# Fitting a Nanobody to Acylphosphatase

The surface covered by this nanobody lay where a helix of bacterial acylphosphatase ran beside a β-strand. The helix presented charged side chains and a tyrosine, while the strand presented a mixture of polar and nonpolar groups.

Target sequence: MTIQNHRLHAFVSGKVQGVFYRASTEEQAKRIGLNGWVRNLTDGRVELVAVGDEDKLKQLLDWCYKGPENASVKDIHAVWDNTSEIYDDFKQRETC

Starting nanobody: QVQLVESGGGLVQAGGSLRLSCAASGLTISDYLLGWFRQAPGKEREFVAAIGYFGTTNYADSVKGRFTISRDNSKNTQYLQMNSLKPEDTAVYYCAALSWGSLRNPGSYDYWGQGTQVTVSS

Backbone model:
């Protein structure tokens, strides 16, 4: 028997770098009660992983389509799966 | 069996409005991201609008400010309110449901309606 959480893995495109998207995602994930990480990609996208309750993950994904005030989200590629990995916080990771 | 059935299409003068409905059966729309696409003769199916689980919307630039997508999970139905219609909006409009993938890529969508014709006369 494996204990697994729901996992959202998403790639956000549009005007999403240099507009506080990562910091705002961190804030929203913490407010909702989700753990994971967010980072910029060198191709201009933002990548995130969030782990937790399915309804909370759906709340985060909905927020990600809006983003902070100065962001302009064009699309999100979202993948759902399950994981046994445990995160104890939500934080920004370095650009990859 | 999954069915998405569009209704509300028709002929309208430029500047007019139409409201499209998409009723679902065989699936529970609260589990899906929902979208509308359109296809004019000789053109590829193009993204129009999408709506998230809790009402966050995303629109193609060509319809922003004129079209409004909505969902009513209790009626298992999504809607597209189309205002200030232009002849360029003439197309067959399709509703669709997505479990994962990209909102704007028609290839990501799991289920499609049969389409409803919208014709905007000048």

Residues were numbered sequentially along each chain, without an antibody numbering scheme. All structures were computed, so every effect on binding should be read as a prediction rather than a measurement.

Initially, binder residues Tyr53 to Thr56, in the CDR2 loop, gathered around target Asp62, and binder Asp31 in CDR1 paired with target Lys58. In CDR3, Trp100, Leu103 and Arg104 rested against target Ala78, Tyr65 and Lys74, respectively. At each step, a script mutated the best design so far, called the baseline.

## CDR2 and the target helix

Step 1 introduced Y53E+W100K. Binder Tyr53 had lain against target Lys58 and Asp62, hydrogen bonding to the latter through its backbone, while Trp100 had touched target Ala78. Relative to the baseline, the pair greatly weakened the predicted association. No reliable binding arrangement emerged. Replacing aromatic rings with charges may have removed useful packing, but neither mutation was tested alone.

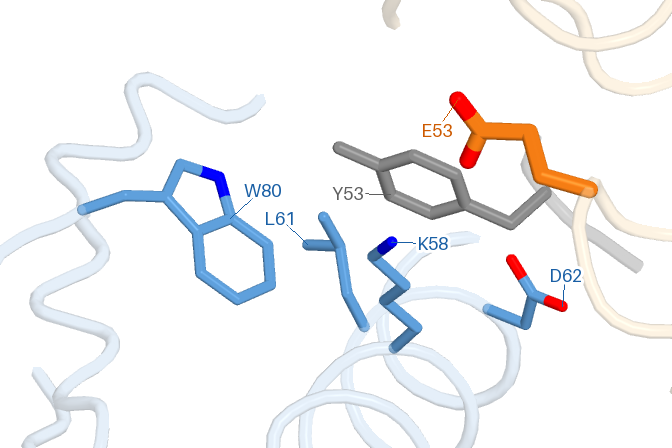
Y53E, with the old side chain gray, the new one orange, and target Lys58, Leu61, Asp62 and Trp80 blue. In every panel, a dashed line is a polar contact in that particular model; the text follows the consensus of the predictions, so the two can differ.

Step 2 made Y53S, removing the same ring from beside target Lys58 and Asp62. This was likely a major setback. The nanobody could not be placed with confidence, suggesting that a small hydroxyl-bearing side chain could not supply tyrosine's reach and packing surface.

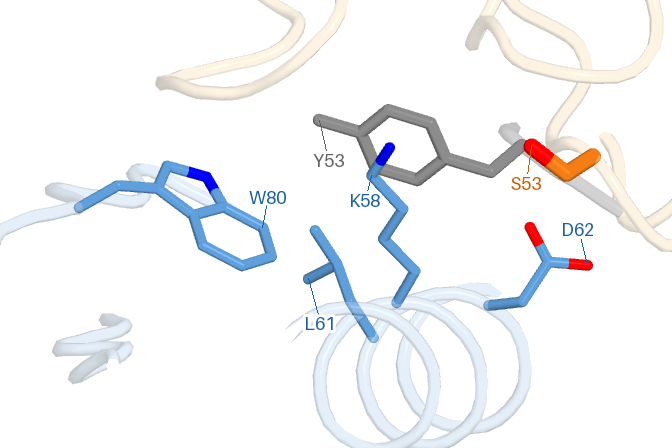
Y53S beside target Lys58, Leu61, Asp62 and Trp80.

Step 3 tested G52T, at a glycine that had only grazed target Asp62. Predicted affinity improved greatly, and the mutation entered the baseline. Thr52 hydrogen bonded to target Asp62 and leaned against Tyr65. Elsewhere, binder Arg104 gained a backbone hydrogen bond to target Asp75, while binder Thr56 stopped packing against Asp62. Threonine probably suited this space because it offered both a hydroxyl for the carboxylate and a methyl group for the ring.

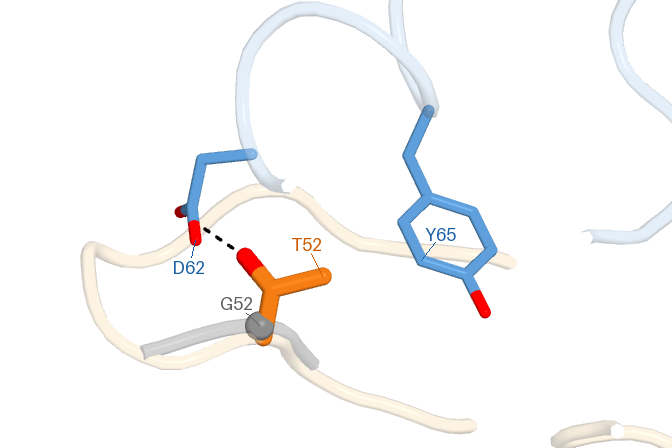
G52T with target Asp62 and Tyr65.

Step 4 made D31N, neutralizing the aspartate that had formed a salt bridge with target Lys58. The modeled association was weaker than that of the baseline. Asn31 scarcely reached the lysine, and the lost charge pairing apparently outweighed a new contact between binder Trp100 and target Trp80.

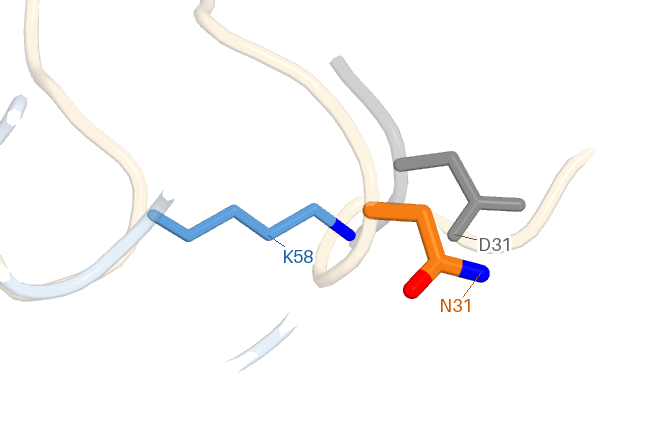
D31N near target Lys58.

## Where helix and strand meet

Step 5 combined Y53F+S102H. Binder Tyr53 had contacted target Lys58, Trp80 and Asp62, and Ser102 had hydrogen bonded to target His77. The pair was likely a large setback. Phe53 lost the Trp80 contact, while His102 turned to target Asp75. Binder Leu103 and Arg104 lost their backbone bonds to Asp75, and Arg104 its packing against target Lys74, although binder Trp100 reached Trp80. Disturbance along the strand was a plausible cause, but blame could not be divided between the mutations.

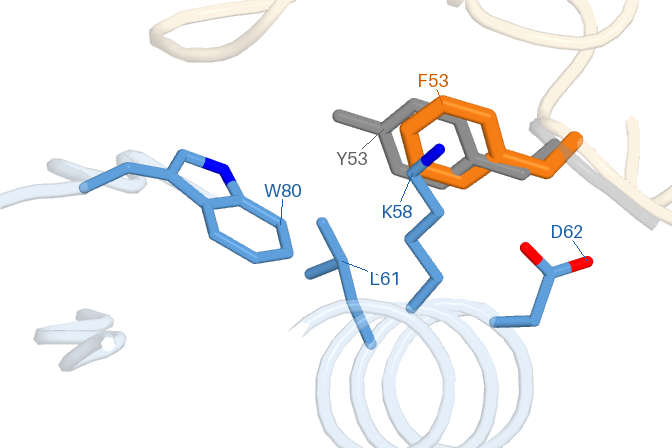
Y53F among target Lys58, Leu61, Asp62 and Trp80.

Step 6 examined T56N. The threonine had hydrogen bonded to the backbone of target Asp62 and rested against Tyr65 and Lys66. Computed affinity worsened. Asn56 added a bond to the Asp62 side chain but left Tyr65. Binder Asn58, Gly101 and Leu103 lost hydrogen bonds to the strand, despite new contacts from Trp100 and Gly101. Threonine's methyl group may have helped seat the loops around target Tyr65.

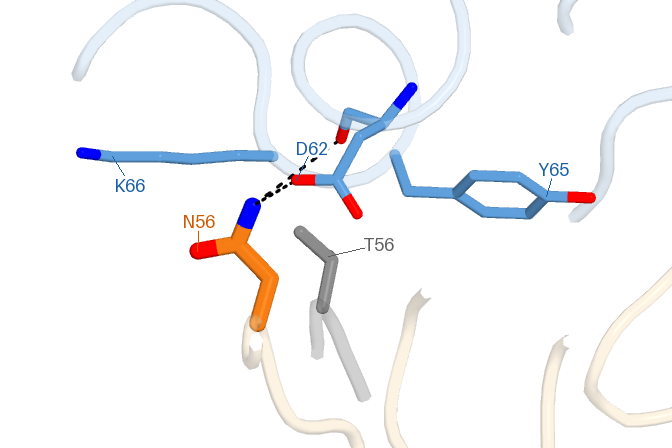
T56N with target Asp62, Tyr65 and Lys66.

Step 7 introduced D31N+L103V. Binder Asp31 had paired with target Lys58, while Leu103 had touched target Tyr65 and bonded through its backbone to Asp75. Relative to the baseline, the pair strengthened the predicted association, and both mutations were carried forward. The salt bridge disappeared, and Val103 kept leucine's contacts. Because D31N alone had been unfavorable, the gain pointed to L103V. The shorter side chain may have fitted better, although the contacts did not explain the difference.

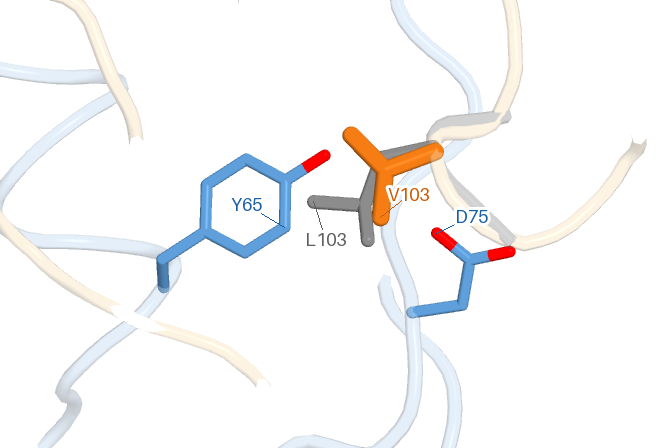
L103V beside target Tyr65 and Asp75.

## CDR3 along the strand

Step 8 made S102K, replacing the serine that had hydrogen bonded to target His77. This was likely a severe setback. Modeling gave no dependable complex, leaving the cause uncertain. A long, positively charged side chain may have been hard to accommodate here, even with target Asp75 nearby.

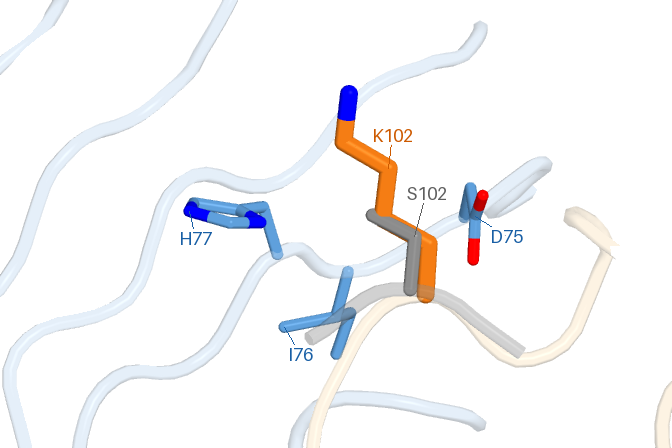
S102K with target Asp75, Ile76 and His77.

Step 9 tested G101N+R104G. Binder Gly101 had bonded backbone to backbone with target Ala78, and Arg104 had both packed against and hydrogen bonded to target Lys74 and Asp75. Predicted affinity fell sharply, and the nanobody's position became uncertain. Crowding at position 101, loss of the arginine's contacts, or both could have unseated the loop.

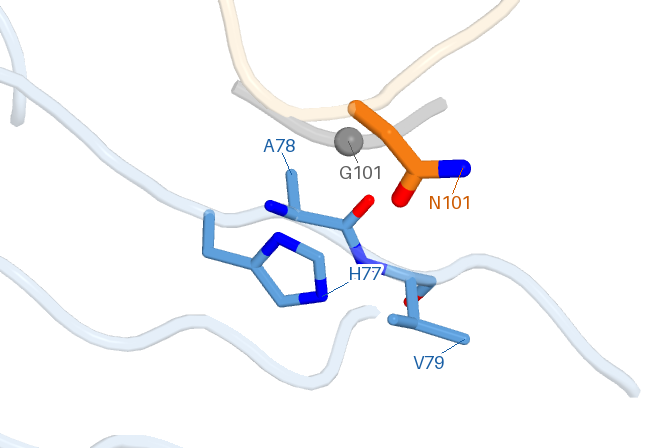
G101N laid onto the earlier design's pose, beside target His77, Ala78 and Val79.

Step 10 made W100E, at a tryptophan that now lay against target Val79. The modeled association strengthened, and this design became the baseline. Glu100 kept the Val79 contact and hydrogen bonded to the backbone of target Trp80. Binder Tyr53 lost contact with Trp80, and Arg104 lost its backbone bond to target Asp75. A carboxylate can accept a hydrogen bond from an exposed backbone NH, which probably suited the strand better than the bulky indole did.

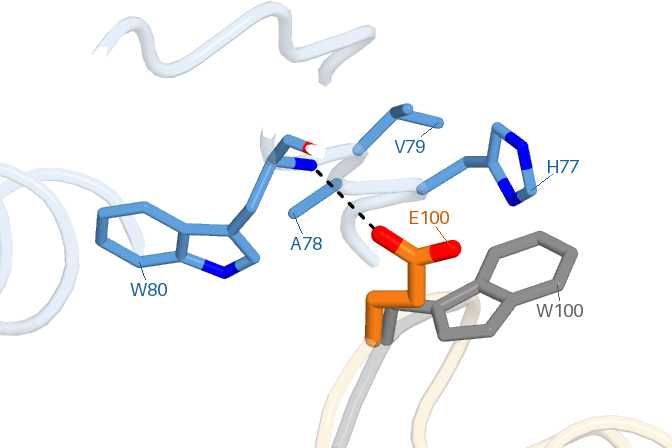
W100E alongside target His77, Ala78, Val79 and Trp80.

## The flanks of the helix

Step 11 examined F54Y. The phenylalanine had covered target Lys58, Gln59 and Asp62, with a backbone bond to Asp62. The mutation was likely a wash, and the baseline stood. Tyr54 made the same contacts, and binder Tyr53 regained target Trp80. The shared ring apparently did the work, since the added hydroxyl found no evident partner.

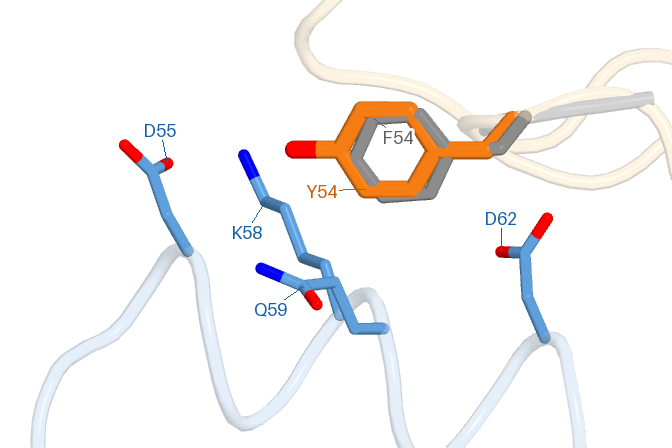
F54Y with target Asp55, Lys58, Gln59 and Asp62.

Step 12 combined N58K+V103I. Binder Asn58 had bonded to the backbone of target Lys74, and Val103 had engaged target Tyr65 and Asp75. Predicted affinity was roughly maintained, and neither mutation was retained. The new lysine lay against target Tyr65 and Val73 and bonded to their backbones, while Ile103 preserved valine's contacts. Binder Leu33, Ser99 and Arg104 also gained contacts, but Thr56 lost its bond to target Asp62. Gains and losses may have canceled.

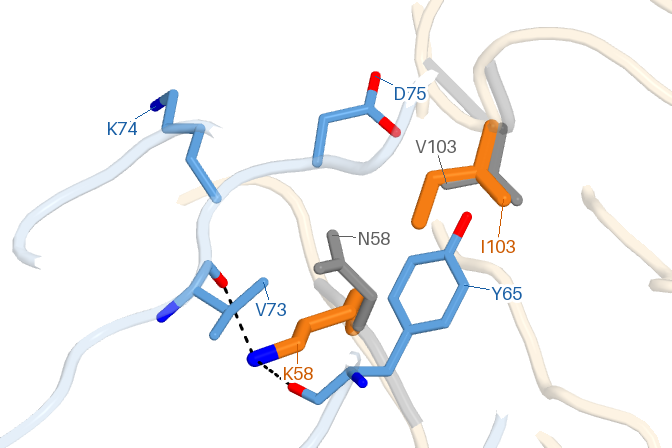
N58K+V103I near target Tyr65, Val73, Lys74 and Asp75.

Step 13 introduced Y53F+R104Y. Binder Tyr53 had contacted target Lys58 and Asp62, while Arg104 had lain along target Lys74 and Asp75, bonding to the Lys74 backbone. Against the baseline, the computed association weakened greatly. Phe53 added contact with target Trp80, and Tyr104 kept the packing but lost the hydrogen bond. Among other shifts, binder Asn58 also released Lys74, and Ser102 switched from target His77 to Asp75. Lost anchoring at Lys74 may have mattered, but Y53F, shared with step 5, remained suspect too.

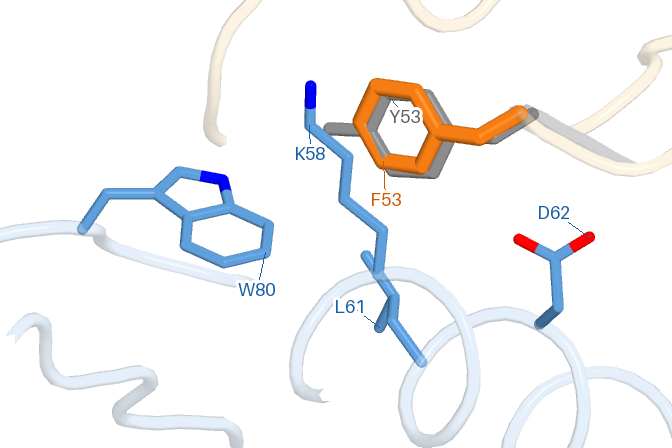
Y53F beside target Lys58, Leu61, Asp62 and Trp80.

## The strand from Asp75 to Trp80

Step 14 made E100V. The glutamate had touched target Val79 and bonded to the Trp80 backbone. The mutation was likely a setback. Val100 preserved the packing but could not form that bond, and restored contacts from binder Tyr53 and Arg104 did not compensate. This supported the inference that glutamate's polar tip mattered.

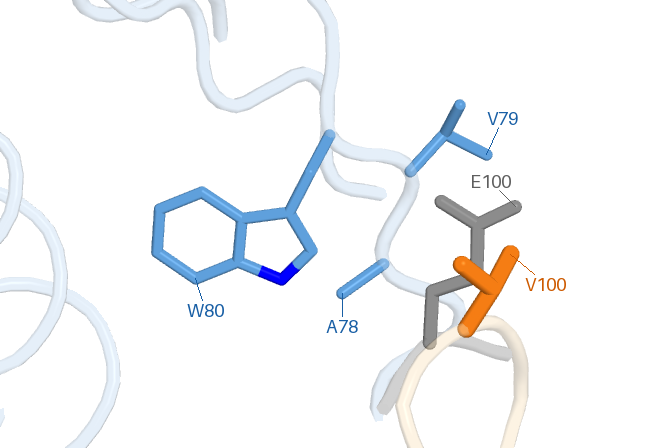
E100V with target Ala78, Val79 and Trp80.

Step 15 tested S102F, at the serine bonded to target His77. Expected affinity stayed about the same, so serine remained. Phe102 spread across target Asp75, Ile76 and His77. Binder Tyr53 regained target Trp80, and Arg104 regained its bond to Asp75 but approached the like charge of target Lys74. New packing may have offset the lost hydrogen bond.

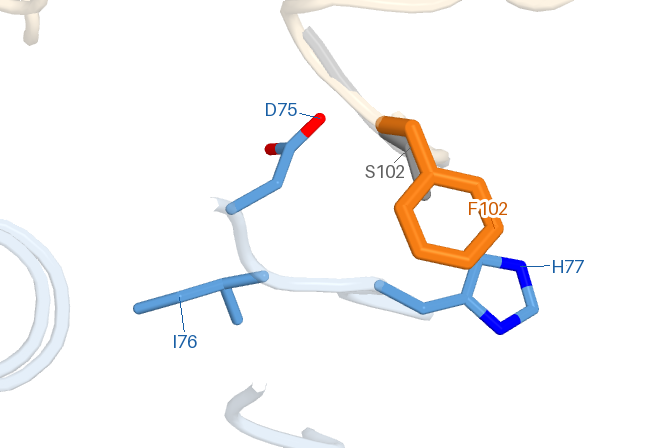
S102F beside target Asp75, Ile76 and His77.

Step 16 made S102G, removing the side chain that had bonded to target His77. This left the predicted association essentially unaltered, and the baseline was kept. Gly102 only brushed the strand, while binder Tyr53 and Arg104 recovered the same contacts with target Trp80 and Asp75. With both glycine and phenylalanine tolerated, the serine's bond appeared dispensable, and lysine's earlier penalty seemed more a matter of charge than bulk.

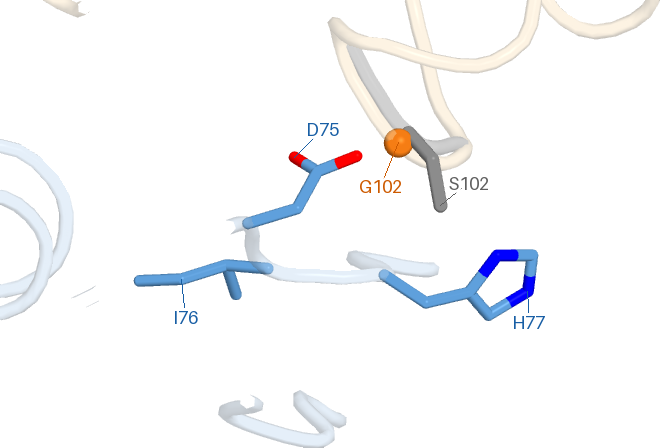
S102G with target Asp75, Ile76 and His77.

Step 17 combined Y53Q+G101M. Binder Tyr53 had engaged target Lys58 and Asp62, and Gly101 had paired with the backbone of target Ala78. This was likely a major setback, and no trustworthy complex resulted. Losing the ring, forcing a side chain against the strand, or both may have been responsible.

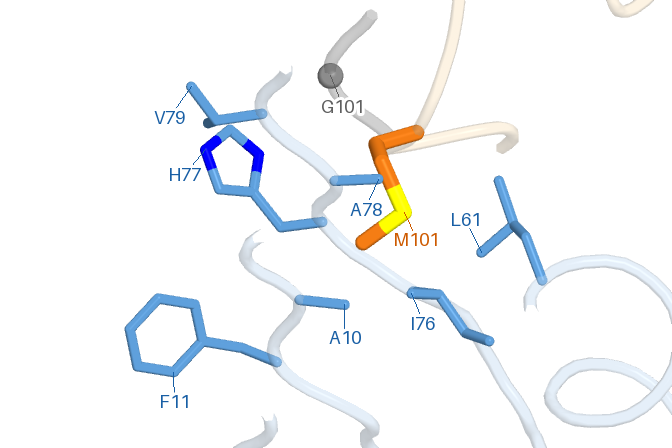
G101M laid onto the earlier design's pose, near target Phe11, Leu61, Ile76, His77 and Ala78.

## What the surface favored

The best design, reached in step 10, carried D31N+G52T+W100E+L103V and was predicted to bind far better than the starting nanobody.

Final sequence: QVQLVESGGGLVQAGGSLRLSCAASGLTISNYLLGWFRQAPGKEREFVAAITYFGTTNYADSVKGRFTISRDNSKNTQYLQMNSLKPEDTAVYYCAALSEGSVRNPGSYDYWGQGTQVTVSS

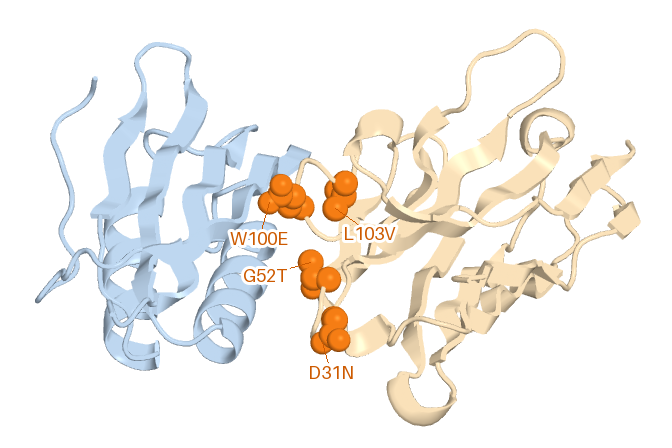
The final complex, with the target pale blue, the binder pale orange, and side chains differing from the start as orange spheres.

On the helix, the predictions favored a CDR2 backbone wrapped around target Asp62, with threonines at binder positions 52 and 56, tyrosine at 53, and phenylalanine or tyrosine at 54. Along the strand, they favored glutamate at binder position 100 and a β-branched hydrophobic residue at 103, against target Tyr65. Binder Gly101 and Arg104 bonded to the target backbone and seemed worth preserving, although each was changed only alongside another mutation. Position 102 accepted serine, glycine or phenylalanine.

In the binder, the predictions argued against serine at 53, asparagine at 56, a purely nonpolar side chain at 100, lysine at 102, and neutralizing Asp31 on its own. Overall, they favored close packing joined to hydrogen bonds with target Asp62 and the exposed backbone of the strand.